# Substitutions in a minibinder against a bacterial DUF448 domain-containing protein

Target sequence: MEKHIPLRTCLVCRRRLEKQELHRFVRDDDGFLLYDAGKSLPGRGFYLCCRGGCLEKYLQLPRKYSNRYGIKGIAPGSLEQLEKVGPIESAKK

Starting minibinder: HRRLMRAFRDFFRRLGRRLGLSDATIERVIREGEEEGPPFDEMDHMADFLEHYLEQRGDEAALDELVAELDAQYDRLKREWRAQ

Predicted structure:
């Protein structure tokens, strides 16, 4: 095999998908996820599908999906960023 | 940051062996992570593999222990990254 394709796991649906199919986040010091639009922030990555309603499900019950990691939810500024990009644009290669 | 990545790979080797992974699987996953390039992408690859492996076994206690160990390793790298 000449190449492998990097996969990550969605916090909600637990599917393993290519990185471009997922939004990346890092946890801040207060336990909130910061959206990593450039996929370059230092820290442990947490991922949610760009499509398919996983972000909406997460927002309804964040602790259900991420309490193990000490995550309280998505930071408000990051929610604003996510609303602007939409699912299709965030899936760019 | 090469020294820190070497330490993380050694952590992955030790944990993988403890969890029953073959040496071939361990070295394959390390090589795949190196091919991704950036340090936090490499670490995310190895972390995703281990979490997936334990999730498939249904071992929630081991998964919680892994999360704590990963947090410690990531915190080390983040501190060294900031100390530039």
């Amino acid at each position: 095999m000449e190449k492998h394709i990097p996969l990550r796991t969605c916090l909600v649906c637990r599917r393993r998908l290519e990185k471009q199919e997922l939004h990346r986040f890092v946890r801040d010091d207060d336990g909130f996820l910061l959206y990593d639009a450039g996929k370059s922030l230092p820290g442990r990555g947490f991922y949610l599908c760009c499509r398919g309603g996983c972000l909406e499900k997460y927002l309804q019950l964040p602790r259900k999906y991420s309490n193990r990691y000490g995550i309280k939810g998505i930071a408000p500024g990051s929610l604003e960023q996510l609303e602007k990009v939409g699912p299709i644009e965030s899936a760019k290669k | 940051h090469r020294r820190l990545m070497r330490a993380f790979r050694d952590f992955f080797r030790r944990l993988g062996r403890r969890l029953g992974l073959s040496d071939a699987t361990i070295e394959r996953v390390i090589r795949e992570g190196e091919e991704e390039g950036p340090p936090f992408d490499e670490m995310d690859h190895m972390a995703d593999f281990l979490e997936h492996y334990l999730e498939q076994r249904g071992d929630e206690a081991a998964l919680d222990e892994l999360v704590a160990e990963l947090d410690a390793q990531y915190d080390r790298l983040k501190r060294e990254w900031r100390a530039q």

All structures and outcomes here are computed predictions, with no affinity measurements behind them.

## E32K and D71L

Binder E32, in helix 2, rests against target H4 and forms a backbone hydrogen bond with it. Binder D71, in helix 4, makes a salt bridge with target R27. With both replaced, the design ranks worse.

K32 still hydrogen-bonds to H4, but L71 gives up R27 and lies against target Y69, which binder E51 no longer leans on. Removing acids opposite a basic target plausibly costs electrostatic attraction.

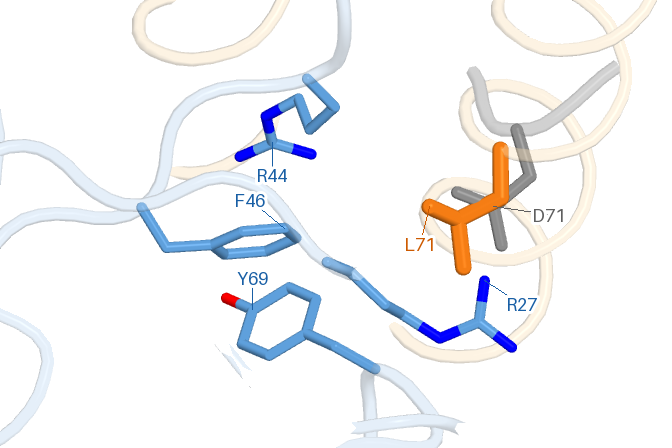
D71L beside target R27, R44, F46 and Y69, with the old side chain gray, the new one orange and target residues blue. Only one of the repeated predictions is pictured each time, with dashes for its possible hydrogen bonds; the text follows the consensus of the predictions, so the two can differ.

## V67A and Y74F

In binder helix 4, V67 touches target R68 and Y69, while Y74 covers target G43 and R44. The substitutions leave the ranking essentially unchanged.

Both new residues keep the same partners, suggesting that neither valine's extra bulk nor tyrosine's hydroxyl is essential. The starting sequence remains the working design.

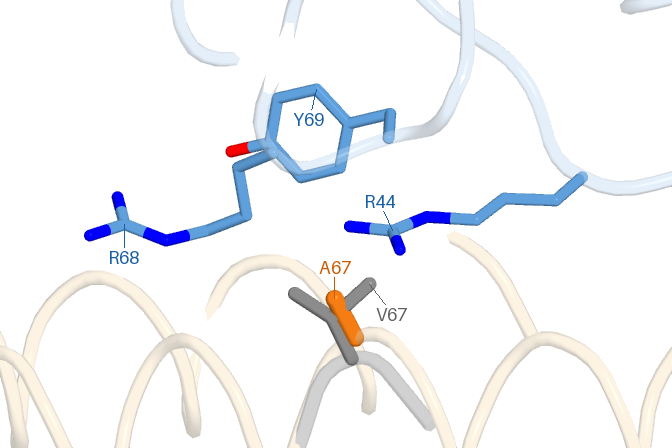
V67A with target R44, R68 and Y69.

## E36F and F49A

Binder E36 touches target H4 and P6 and forms salt bridges with R8 and K19. Binder F49, in helix 3, only grazes target R16. The result is a large predicted loss.

F36 retains only P6, and A49 remains marginal to the interface. The missing salt bridges may matter, but so may the loss of a large hydrophobic side chain that could support the binder's fold.

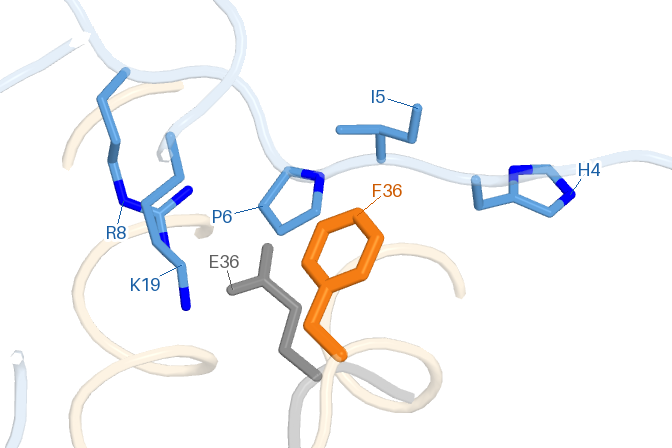
E36F with target H4, I5, P6, R8 and K19.

## D44P and E55S

Binder D44, in helix 3, lies against target R8, pairs with R24, and hydrogen-bonds to Y47 and the G45 backbone. Binder E55 forms a salt bridge with target R14. This design ranks far worse.

P44 merely brushes R8, and S55 holds R14 by a neutral hydrogen bond. Binder E36, F40 and D41 also lose contacts, although L70 gains one with target R44. Proline cannot reproduce aspartate's polar network and may distort the helix.

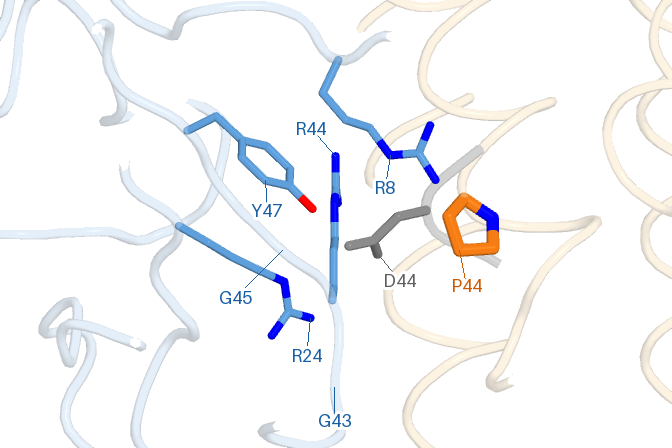
D44P with target R8, R24, G43, R44, G45 and Y47.

## E32K and L70F

Binder E32 contacts target H4, whereas binder L70, in helix 4, sits just within reach of target R44. Changing both brings a predicted loss.

K32 nearly disengages from H4, and F70 gets no better hold on R44. Charge reversal or crowding by the larger ring could be responsible.

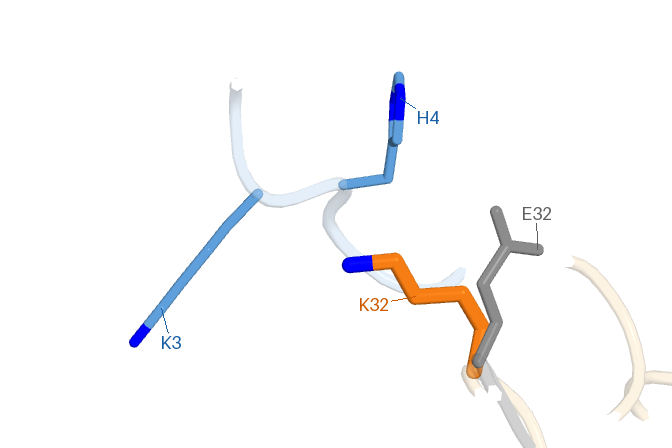
E32K with target K3 and H4.

## F49Y and L70F

Binder F49 and L70 lie at the fringe of the interface, near target R16 and R44 respectively. The design ranks worse.

Y49 has no persistent target contact, and F70 remains peripheral. Such small contact changes do not explain the result.

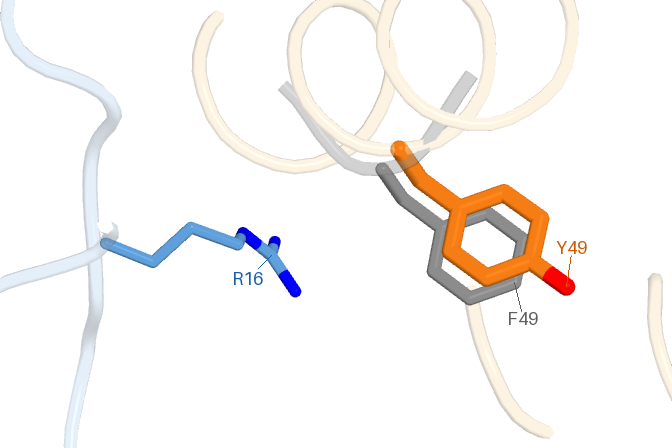
F49Y with target R16.

## E32K and D44E

These substitutions reverse the binder's charge beside target H4 and lengthen the acid that links target R8, R24, G45 and Y47. A predicted loss follows.

E44 preserves the network and adds a salt bridge to R8. However, K32 lacks the backbone hydrogen bond to H4, and binder E51 loses its packing against target Y69. Every design containing E32K has ranked worse, so glutamate at 44 is not necessarily the cause.

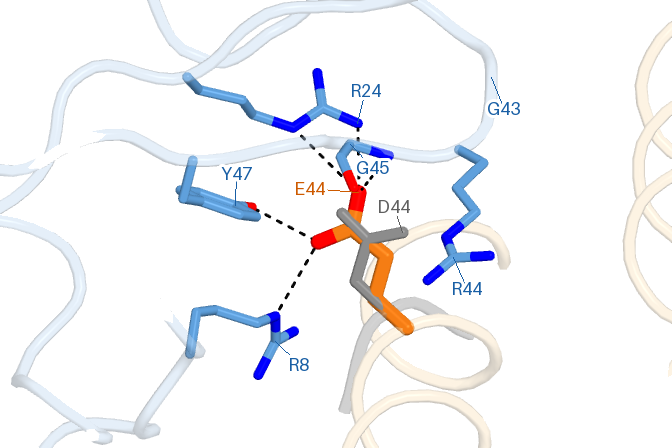
D44E with target R8, R24, G43, R44, G45 and Y47.

## E36D and D44N

Binder E36 reaches target H4, P6, R8 and K19, and binder D44 bridges to target R24 amid its hydrogen bonds. Shortening the first and neutralizing the second produces a large predicted loss.

D36 keeps only P6 and R8, and N44 only the G45 backbone bond. Because asparagine is close to aspartate in shape, the lost network suggests that charge matters at 44, though E36D may share the cost.

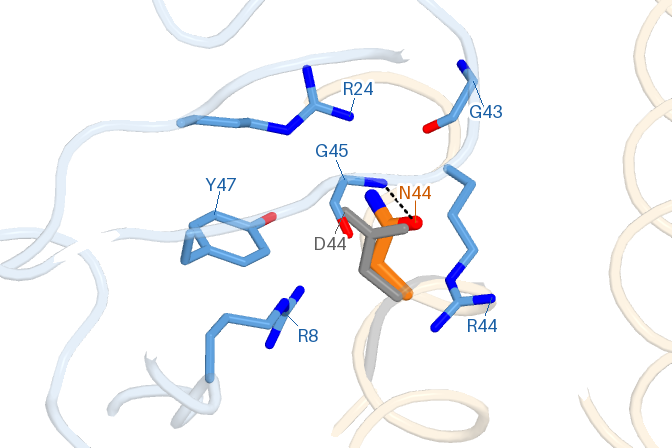
D44N with target R8, R24, G43, R44, G45 and Y47.

## F40Y and D71W

Binder F40, in helix 3, lies over target loop residues P42 and G43, and binder D71 pairs with target R27. The new design ranks worse.

Y40 keeps the loop contacts. W71 trades the salt bridge for packing against target R27 and F46, while binder K78 gains a bridge to target D29. As with D71L, hydrophobic contact seems a poor replacement for the acid, though neither substitution is tested alone.

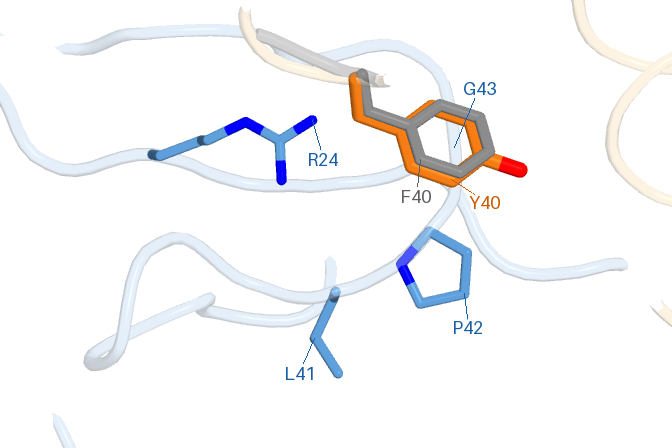
F40Y with target R24, L41, P42 and G43.

## Q73M and W81Y

In binder helix 4, Q73 makes no lasting target contact and W81 rests on target P42. This pair gives a predicted gain and enters the working design.

Y81 still meets P42, a suitable partner for an aromatic ring, and M73 stays off the interface. The contacts reveal neither the reason for the gain nor which substitution supplies it.

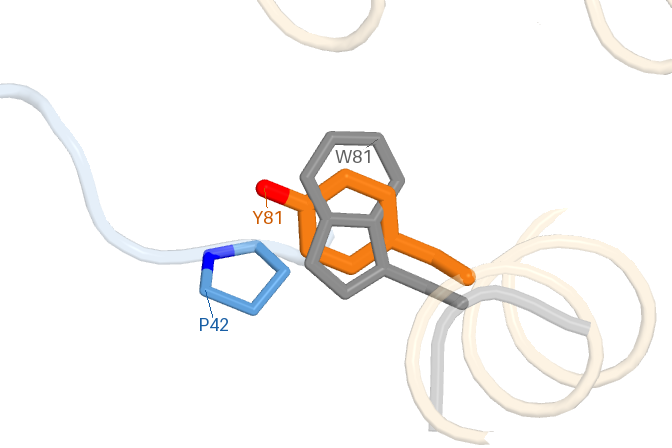
W81Y with target P42.

## F40W and D75R

Binder F40 covers target P42 and G43, while binder D75 has no stable partner on the target. The design ranks about level with the working design and is not kept.

W40 touches the same loop residues, and R75 brings positive charge near target R27. Both could be neutral, or repulsion could mask a benefit from the larger ring.

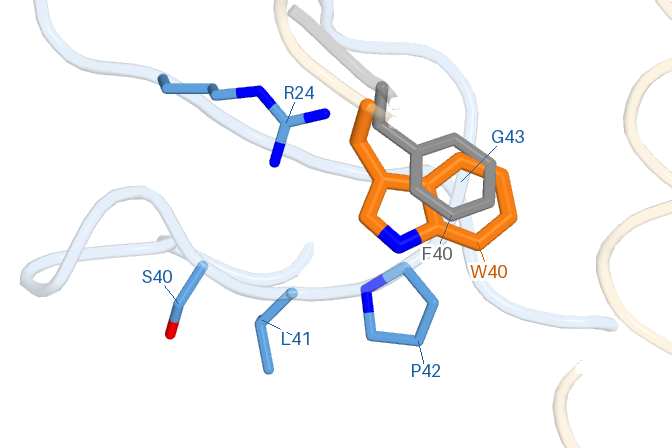
F40W with target R24, S40, L41, P42 and G43.

## F40W and A72P

Binder F40, over target P42 and G43, again becomes tryptophan, now alongside a substitution at A72, a helix 4 residue with no steady target contact. The design ranks better and becomes the working design.

W40 now spreads across target R24, S40, L41 and P42, and binder D41 gains a salt bridge to target R8. The broader contact plausibly helps, but W40 did not sit this way beside R75. P72 remains off the interface and might contribute by reshaping its helix.

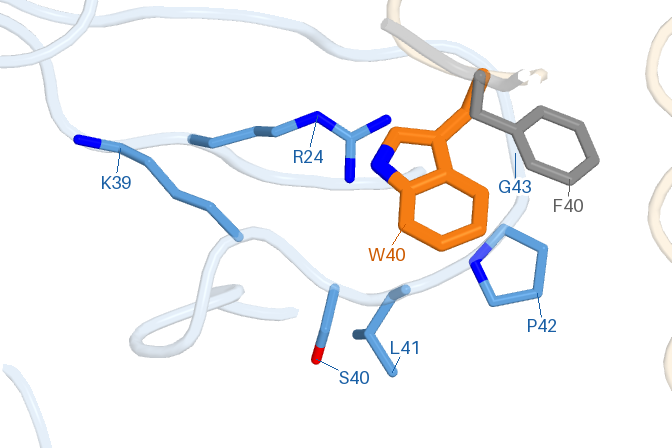
F40W with target R24, K39, S40, L41, P42 and G43.

## E35D and L70E

Binder E35, in helix 2, skims target H4, and binder L70 skims target R44. The outcome is a large predicted loss.

Yet D35 touches target P6 and pairs with K19, while E70 forms a salt bridge with R44. Elsewhere, binder W40 loses target R24 and S40, and binder K78 loses target G43. A charge in place of leucine may disturb the binder's helical packing, outweighing the new bridges.

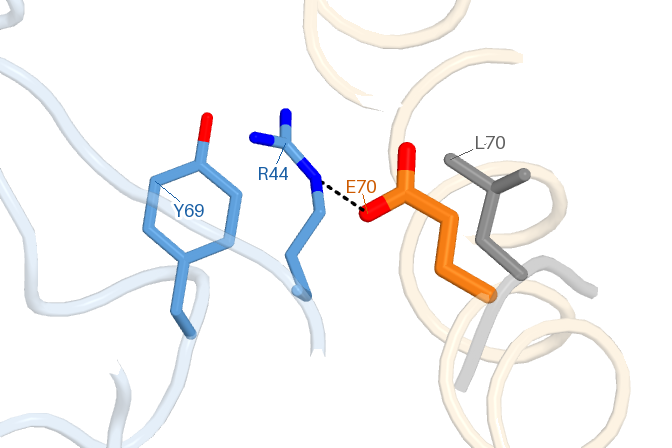
L70E with target R44 and Y69.

## E55Q and L70F

Binder E55 pairs with target R14, and binder L70 has only slight contact with target R44. Replacing them makes the design rank worse.

Q55 reduces the salt bridge to a hydrogen bond, and F70 no longer touches the target consistently. Either could contribute, although L70F has now accompanied a loss with each of its partners.

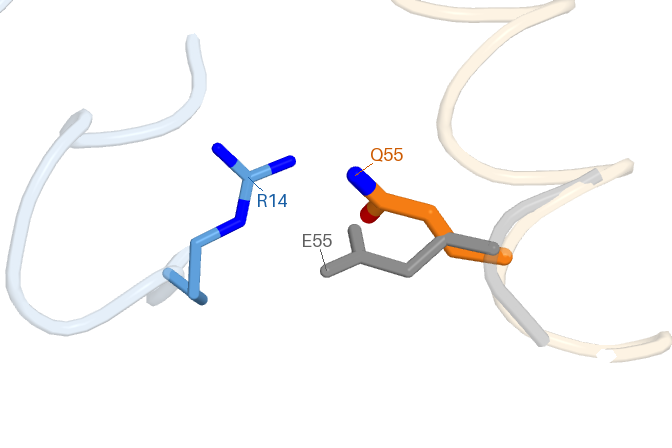
E55Q with target R14.

## E36Q and D41Q

Binder E36 and D41 both form salt bridges with target R8 and K19, and E36 also contacts H4 and P6. Converting both to amides gives a predicted loss.

Q36 keeps P6 and hydrogen-bonds to R8, while Q41 hydrogen-bonds to R8 and K19. Neutral bonds apparently cannot compensate for removing both charges from this basic patch.

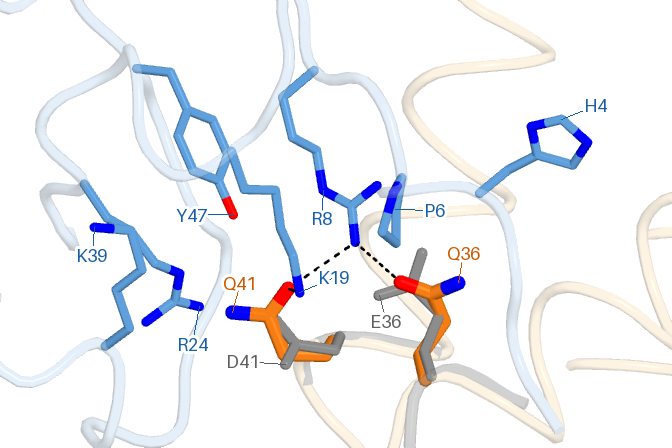
D41Q and E36Q with target H4, P6, R8, K19, R24, K39 and Y47.

## Y74F and D75R

Binder Y74 lies against target G43 and R44, and its neighbor D75 has no regular target contact. The ranking holds roughly steady, and the working design is retained.

F74 preserves the packing, again suggesting a dispensable hydroxyl. R75 approaches the like charge of target R27 without an evident net penalty.

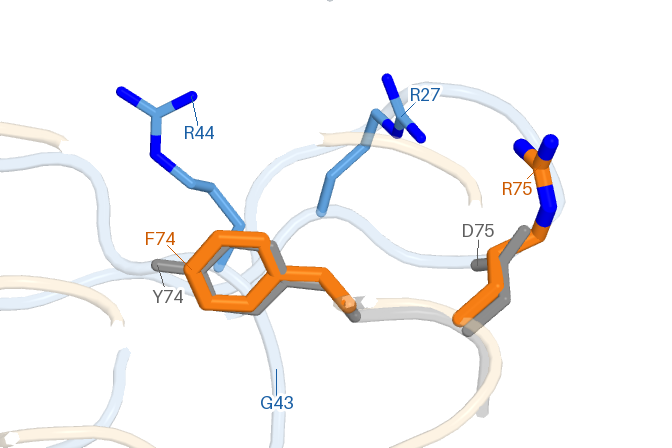
Y74F and D75R with target R27, G43 and R44.

## E32D and E36M

Binder E32 touches target H4, while binder E36 contacts H4 and P6 and bridges to R8 and K19. There is no clear predicted change, so neither substitution is adopted.

D32 loses H4, and M36 keeps only P6. The salt bridges from position 36 therefore appear dispensable here, perhaps because binder D41 serves the same partners. This cautions against blaming the earlier losses on position 36 alone.

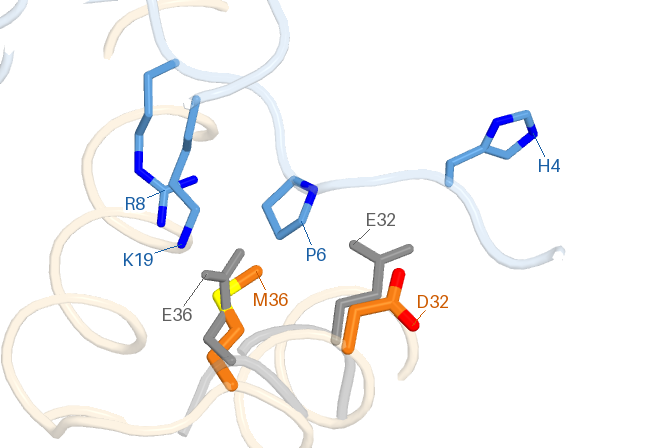
E36M and E32D with target H4, P6, R8 and K19.

## The resulting design

The best design carries F40W, A72P, Q73M and W81Y. It ranks better than the start, and its interface is predicted with confidence.

Final sequence: HRRLMRAFRDFFRRLGRRLGLSDATIERVIREGEEEGPPWDEMDHMADFLEHYLEQRGDEAALDELVAELDPMYDRLKREYRAQ

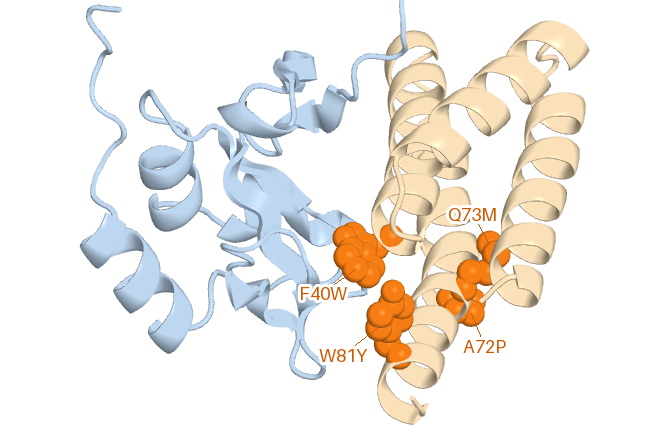
The final complex, with the target pale blue, the binder pale orange and side chains that differ from the start as orange spheres.

## What this target asks of a binder

The predictions favor acids facing the target's basic residues. Binder position 44 appears central, linking target R24, G45 and Y47. Acids are also favored at 41 for target R8 and K19, at 55 for R14 and at 71 for R27. Binder D48, E51, E60 and D64 form further salt bridges with target R16, R44 and R68, but their importance is untested.

The target loop from S40 to R44 suits aromatic side chains, with binder W40, Y81, and tyrosine or phenylalanine at 74. Binder position 67 tolerates alanine, and 36 tolerates methionine alongside D32.

Although every substitution is judged in a pair, the predictions argue against proline or asparagine at binder position 44, lysine at 32, neutralizing 36 and 41 together, and replacing F49 or L70. Extra salt bridges alone do not ensure a predicted gain.